Biochemist: The target is a cupin domain-containing protein from Microbispora rosea.

Target sequence: MALDVAACADIIHAVGVWQHGPGVSTDTEADEVFVVLRGSATIEVENGPVLDVGPGDVVLMPGGARTVWTVHETLRKVYAVRP

Starting minibinder: MKIEKVKSDGGVYEFRIEPDEPEENLYNYVAYLALIIYLYFNGMNDLLDELPEDVSDIPIVFDEEKGEAKITFKGKEFVFKKKFLEKFIKAILQ

Here is the predicted structure of the unmutated complex.
Amino acid sequence: MALDVAACADIIHAVGVWQHGPGVSTDTEADEVFVVLRGSATIEVENGPVLDVGPGDVVLMPGGARTVWTVHETLRKVYAVRP
Amino acid sequence: MKIEKVKSDGGVYEFRIEPDEPEENLYNYVAYLALIIYLYFNGMNDLLDELPEDVSDIPIVFDEEKGEAKITFKGKEFVFKKKFLEKFIKAILQ
């Protein structure tokens, strides 16, 4: 029997925009999904993968992940955070 | 539109979405983005892994009277309010 799923908007706490100029920074990530609109960065996930991201890339990040961002070109992203 | 699965490791996923044209199909783009968000936040990783690269296999039906977008995927219906999708559109165009 197929599972029917009703509207899902209630599962998202916030939608926002984030921008970061070139440089290196560290962060502890929220449980979030983001899409890169412009710019580029290398994201090193502690005990996880290394990601190279640019426009059109969608990243699904588990909450609590420690990261190092090396932003090469001013990066702008749209994100959704899990409540 | 195409959804490429780039990486899946340690609970981190990376997808690449190739829109046909940025301005022309923004509602379609954010509807598929909303589907990915829903699947991920609800732990439905099996369905994330089964997303087709060619989205013509999971067409969107817009219902103007209800203000809703519906995607049928793997025998399930996923419904998103148009006003919710517009939050993403507004953020993208900001």
């Amino acid at each position: 029997m197929a599972l029917d799923v009703a509207a899902c908007a209630d599962i998202i706490h916030a939608v926002g925009v984030w921008q970061h100029g070139p440089g290196v920074s560290t962060d502890t990530e929220a449980d979030e999904v983001f899409v890169v609109l412009r710019g580029s960065a290398t994201i090193e996930v502690e005990n996880g993968p290394v990601l190279d991201v640019g426009p059109g890339d969608v990243v699904l990040m588990p909450g609590g992940a420690r990261t190092v961002w090396t932003v090469h070109e001013t990066l702008r992203k749209v994100y959704a955070v899990r409540p | 539109m195409k959804i490429e699965k780039v990486k899946s490791d340690g609970g981190v996923y990376e997808f690449r979405i190739e829109p046909d044209e940025p301005e022309e199909n923004l509602y379609n783009y954010v509807a598929y983005l909303a589907l990915i968000i829903y699947l991920y936040f609800n732990g439905m990783n099996d369905l994330l892994d089964e997303l087709p690269e060619d989205v013509s296999d999971i067409p969107i039906v817009f219902d103007e009277e209800k203000g809703e977008a519906k995607i049928t995927f793997k025998g399930k219906e996923f419904v998103f309010k148009k006003k919710f999708l517009e939050k993403f559109i507004k953020a993208i165009l900001q």

Structural biologist: All structures and binding outcomes here come from computed models of the complex, not from measurements.

Biochemist: What do the binder mutations Y40F and L48K do?

Structural biologist: The design ranks far lower than the start, which remains the incumbent. In the binder's first helix, Phe40 keeps tyrosine's contacts with target Leu60 and Met61 and adds Val33. In the second helix, Lys48 replaces a leucine against target Leu60. A charge on that nonpolar surface may be costly, though neither mutation is tested alone.

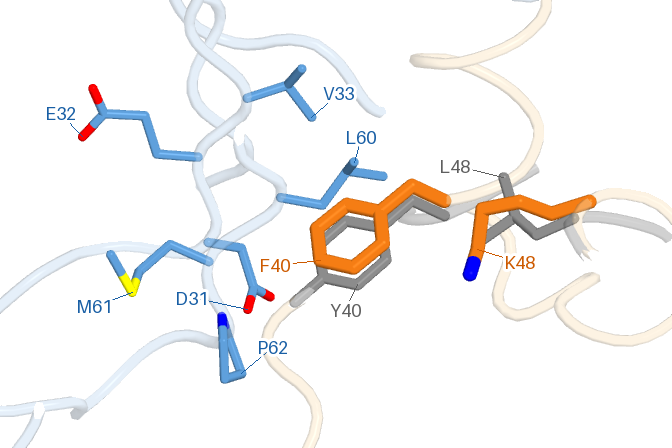
Y40F and L48K are shown near target Val33, Leu60 and Met61, with old side chains gray, new ones orange and target residues blue. Only one of the repeated predictions is pictured each time, with dashes for its possible hydrogen bonds; some don't hold up in repeat predictions, and the text doesn't count them.

Biochemist: What about Y13K with L33A?

Structural biologist: Predicted binding is about the same, so the incumbent stays. Binder position 13, in the second strand, hydrogen-bonds to target Leu60 backbone to backbone, which lysine also allows. In the first helix, Ala33 gives up leucine's packing against target Val35 and Val58, but binder Tyr29 now meets Val35, perhaps compensating.

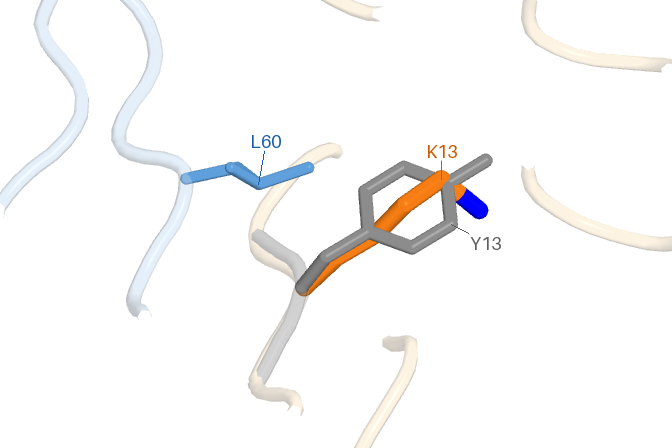
Y13K is shown beside target Leu60.

Biochemist: And D9S with E14L?

Structural biologist: This design is predicted to bind better and becomes the incumbent. Glu14, on the binder's second strand, sits near the similarly charged target Asp57. Leucine removes that charge and rests against target Leu51 and Asp57, a plausible source of the gain. Binder Arg16 also gains a hydrogen bond to the backbone of target Asp52, while Ser9, on the first strand, keeps the contact with target Pro49.

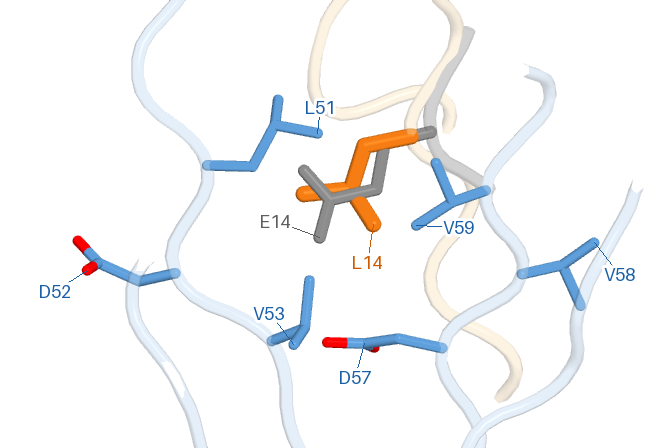
E14L is shown with target Leu51, Asp52 and Asp57.

Biochemist: How do L14Y and I17Y fare?

Structural biologist: Computed binding goes down sharply. Binder Tyr14 adds hydrogen bonds to target Asp57 and the Asp52 backbone. Farther along the strand, however, Tyr17 loses isoleucine's packing against target Val58 and its backbone hydrogen bond with Gly56. Disturbed pairing between binder and target strands may outweigh the new bonds.

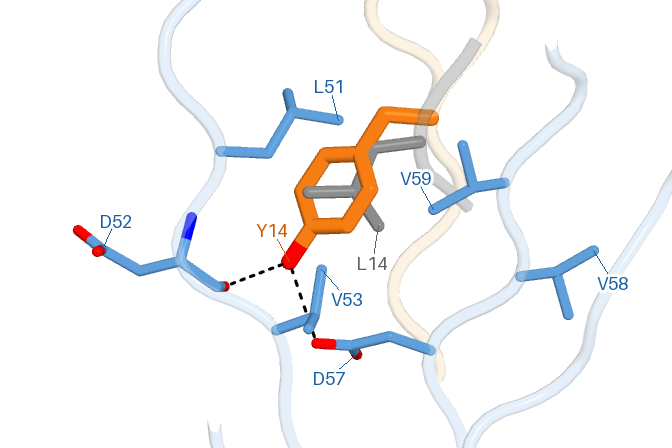
L14Y appears alongside target Leu51, Asp52, Asp57 and Val59.

Biochemist: What happens with F41L and K76A?

Structural biologist: They are predicted to weaken binding greatly. Phe41, in the binder's first helix, nestles among target Ile12, Asp31, Glu32, Val33, Ala80, Val81 and Arg82. Leucine reaches only Ile11 and Arg82, suggesting that it cannot fill the ring's space. Ala76, in the fifth strand, trades a glancing contact with target Asp4 for packing against Met1.

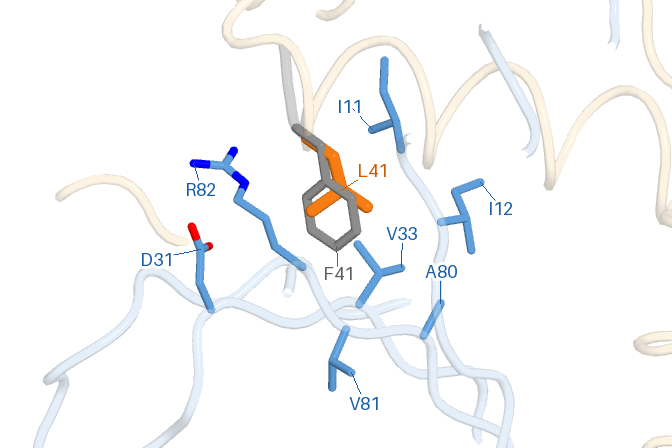
F41L is shown among target Ile11, Ile12, Val33, Ala80 and Arg82.

Biochemist: What about S9E and L33I?

Structural biologist: The design ranks higher, so both join E14L in the incumbent. Binder Glu9 still lies against target Pro49, and Ile33 keeps target Val35 while losing Val58. Binder Phe88, in the third helix, exchanges target Ala80 for Val35. The nonpolar surfaces may fit together better, but these contacts don't clearly explain the gain.

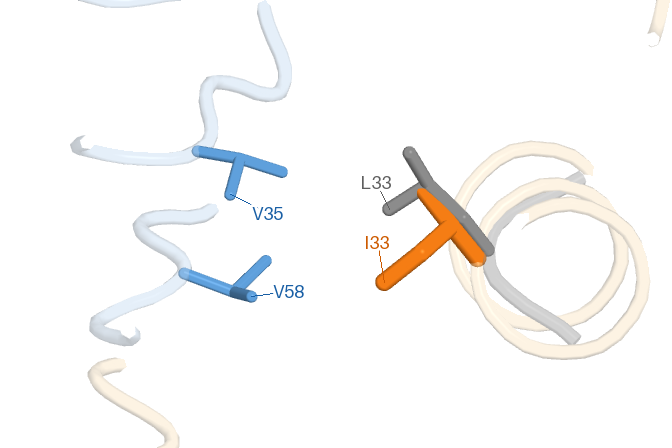
L33I is shown with target Val35 and Val58.

Biochemist: How does E9L with I37L compare?

Structural biologist: It is predicted to bind far worse. Binder Leu9 only grazes target Gly48 and Pro49. In the first helix, Leu37 keeps target Ile12 but swaps Val33 for Ala80, and nearby binder Phe41 loses target Asp31. Leucine and isoleucine are the same size, so branching may matter here, although the looser contact at position 9 could contribute.

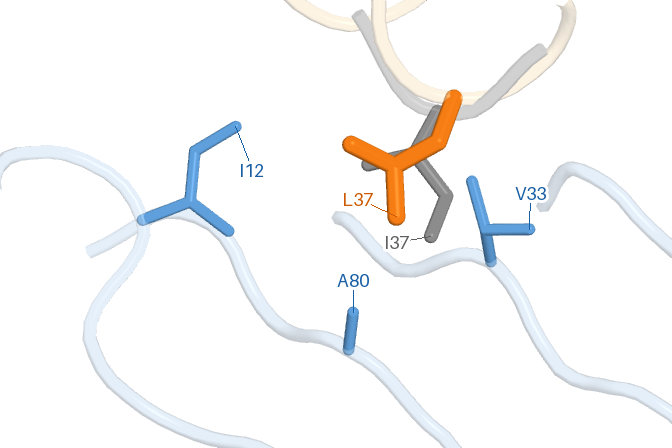
I37L appears with target Ile12, Val33 and Ala80.

Biochemist: And K7V with F41Q?

Structural biologist: That pair ranks lower. On the binder's first strand, Val7 touches target Pro49 and Leu51 just as lysine does. Gln41 retains only target Arg82 from phenylalanine's broad set of partners. A flexible polar side chain is probably a poor match for the target's Ile11, Ile12 and Val33.

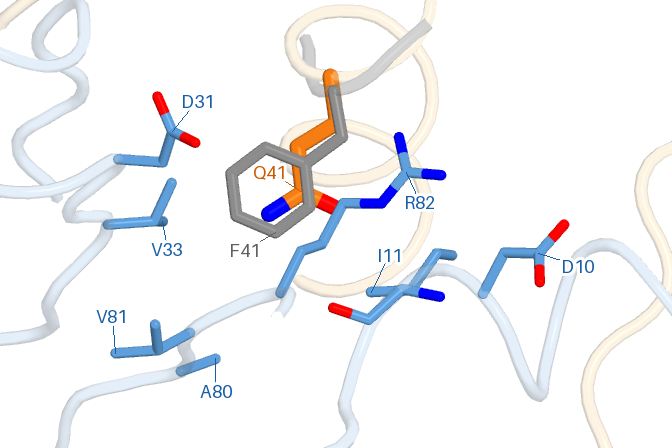
F41Q is shown near target Ile11, Val33, Ala80 and Arg82.

Biochemist: What do L48K and F80M do together?

Structural biologist: Computed binding falls steeply. Binder Lys48 loses leucine's hold on target Leu60, and Met80, in the fifth strand, loses phenylalanine's hold on target Cys8. Neither finds a lasting replacement. Both designs carrying L48K rank far lower, which suggests that position needs a nonpolar residue, without proving it.

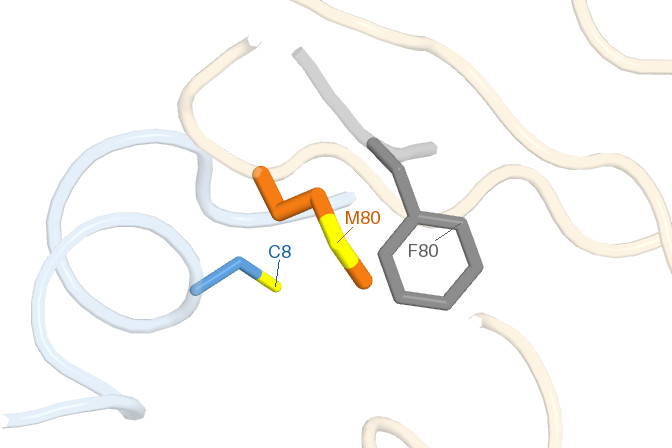
F80M is shown beside target Cys8.

Biochemist: What about E9D and F41K?

Structural biologist: They are predicted to weaken binding. Binder Asp9 preserves the contact with target Pro49, but Lys41 reaches only target Ile11 and loses the backbone hydrogen bond to Arg82. Lysine lacks the ring's broad face, and its charge may be unwelcome near that arginine.

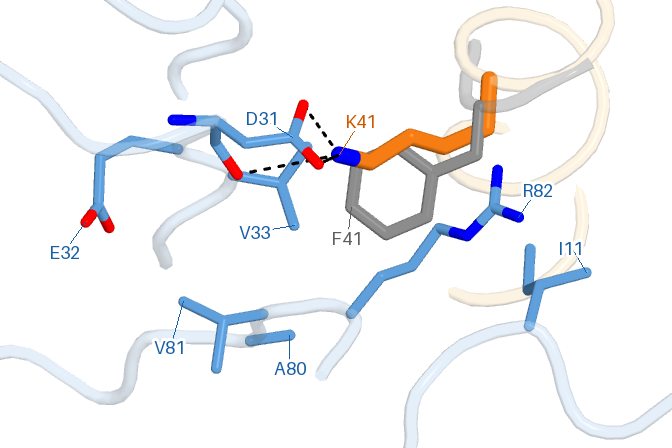
F41K appears among target Ile11, Asp31, Val33 and Arg82.

Biochemist: How do R16L and Q94H turn out?

Structural biologist: The design ranks far below the incumbent. On the binder's second strand, Arg16 forms a salt bridge with target Asp57 and a hydrogen bond to the Asp52 backbone. Leucine's side chain can make neither, and binder Ile17 also loses its backbone bond to target Gly56. The binder's terminal residue 94 only skims the target either way, so R16L is the likelier cause.

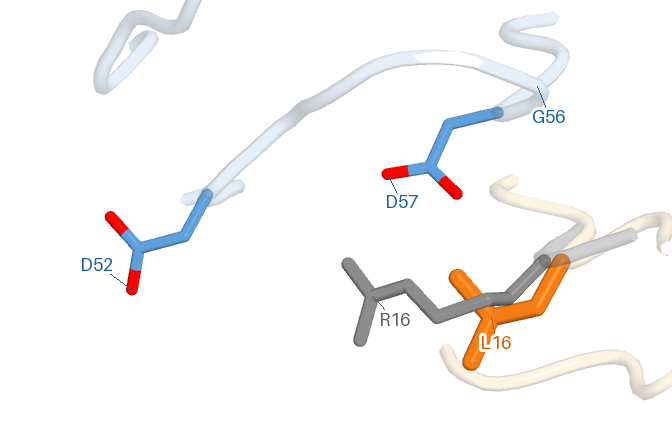
R16L is shown with target Asp52, Gly56 and Asp57.

Biochemist: And Y40A with Q94L?

Structural biologist: Computed binding goes down. Binder Tyr40 lies against target Leu60 and Met61 and hydrogen-bonds to the Met61 backbone, whereas alanine keeps only Leu60. Binder Leu94, like glutamine, just brushes target Val17 and Arg76, so the missing tyrosine probably matters more.

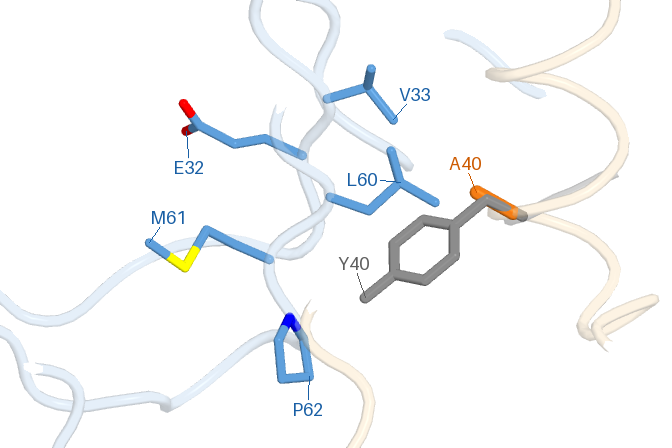
Y40A is shown near target Val33, Leu60 and Met61.

Biochemist: What comes of L14F and M44L?

Structural biologist: The ranking is essentially unchanged, and neither is kept. Binder Phe14 retains target Leu51 and Asp57 and adds Val53, but binder Val12 shifts from target Leu51 to Val45. The larger ring may simply redistribute the packing. Position 44, in a binder loop, has no consistent target contact before or after.

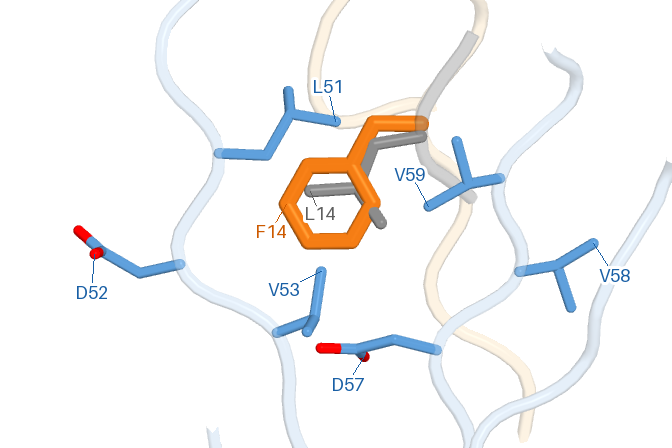
L14F appears beside target Leu51, Val53 and Asp57.

Biochemist: What about K7I and F88Y?

Structural biologist: Predicted binding holds roughly level, leaving the incumbent in place. Binder Ile7 covers target Pro49 and Leu51 as lysine does, suggesting that the charge is dispensable. Tyr88 keeps target Val15 and Val78 but loses Val35, so this patch seems to tolerate either ring.

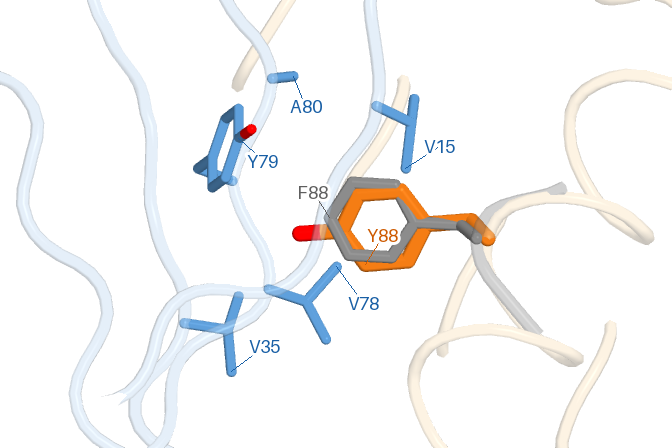
F88Y is shown with target Val15, Val35 and Val78.

Biochemist: How do F41E and Q94D fare?

Structural biologist: The design is predicted to bind worse. Both form salt bridges, binder Glu41 with target Arg82 and binder Asp94 with target Arg76. Yet glutamate keeps only Ile11 and Arg82 of the target residues surrounding phenylalanine. The new charge pairs apparently cannot repay the lost packing.

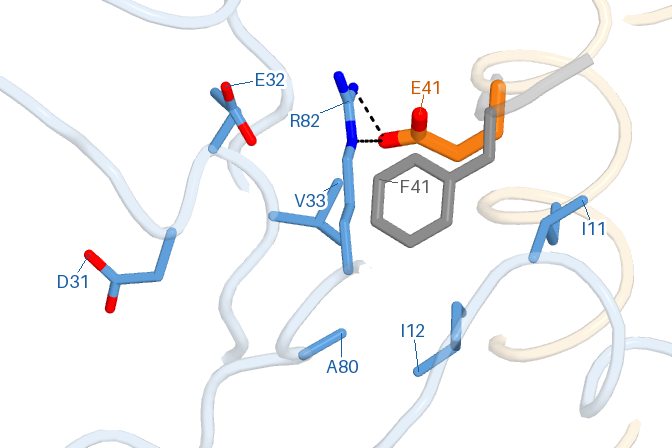
F41E is shown among target Ile11, Ile12, Val33 and Arg82.

Biochemist: And L14F paired with I37M?

Structural biologist: This combination ranks lower. Binder Phe14 again adds target Val53, and Met37 keeps target Ile12 and Val33 while adding Ala80. Binder Lys7 and Val12 both lose target Leu51. Since L14F changes little alongside M44L, suspicion falls on Met37, whose flexible chain may fit less well than isoleucine despite reaching farther.

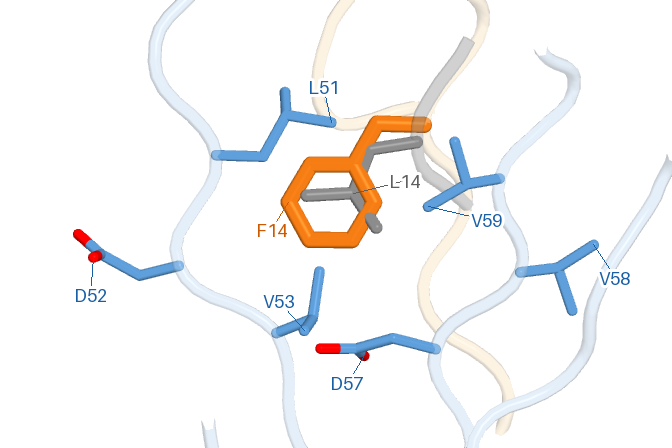
L14F is shown near target Leu51, Val53 and Asp57.

Biochemist: What do Y29V and M44Y do?

Structural biologist: Computed binding hardly moves, and the incumbent stays. In the binder's first helix, Val29 loses tyrosine's faint contact with target Val35, while loop residue 44 still finds no stable partner. Both positions appear peripheral.

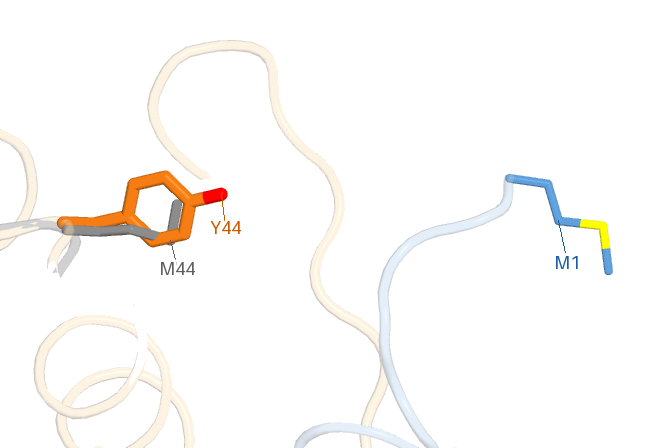
M44Y is shown with target Met1.

Biochemist: Which design is best overall?

Structural biologist: The one carrying D9E, E14L and L33I, with position 9 passing through serine on the way. It ranks far higher than the start, and its interface is predicted with confidence.

Its sequence is: MKIEKVKSEGGVYLFRIEPDEPEENLYNYVAYIALIIYLYFNGMNDLLDELPEDVSDIPIVFDEEKGEAKITFKGKEFVFKKKFLEKFIKAILQ

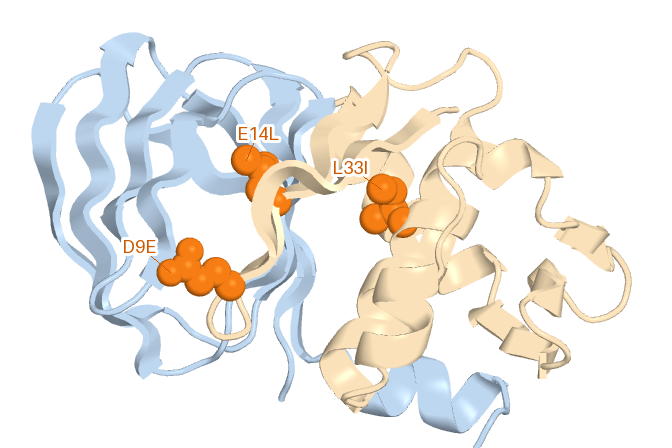
The whole final complex is shown with the target pale blue, the binder pale orange and side chains that differ from the start as orange spheres.

Biochemist: So what does this target want from a binder?

Structural biologist: The mutations come in pairs, so individual preferences are inferred. The predictions favor a binder strand whose residues 13, 15 and 17 pair through their backbones with target Leu60, Val58 and Gly56. Along it, they favor leucine or phenylalanine at 14 beside target Leu51, arginine at 16 for target Asp57, and isoleucine at 17 against target Val58.

On the binder's helices, they favor closely fitting hydrophobic side chains: Phe41 among target Ile12, Val33 and Ala80, Ile37 against target Ile12 and Val33, and Tyr40 and Leu48 over target Leu60. Binder Ile33 and an aromatic residue at 88 cover the target's nearby valines, and binder Phe80 covers target Cys8. Binder positions 7, 13, 29 and 44 look more forgiving.

The predictions argue against an acid at 14, lysine at 48, tyrosine at 17, alanine at 40, and giving up Arg16 or Phe41. Even similar hydrophobic residues at 37 accompany lower rankings, and extra hydrogen bonds or salt bridges do not rescue predicted binding in designs that lose central packing.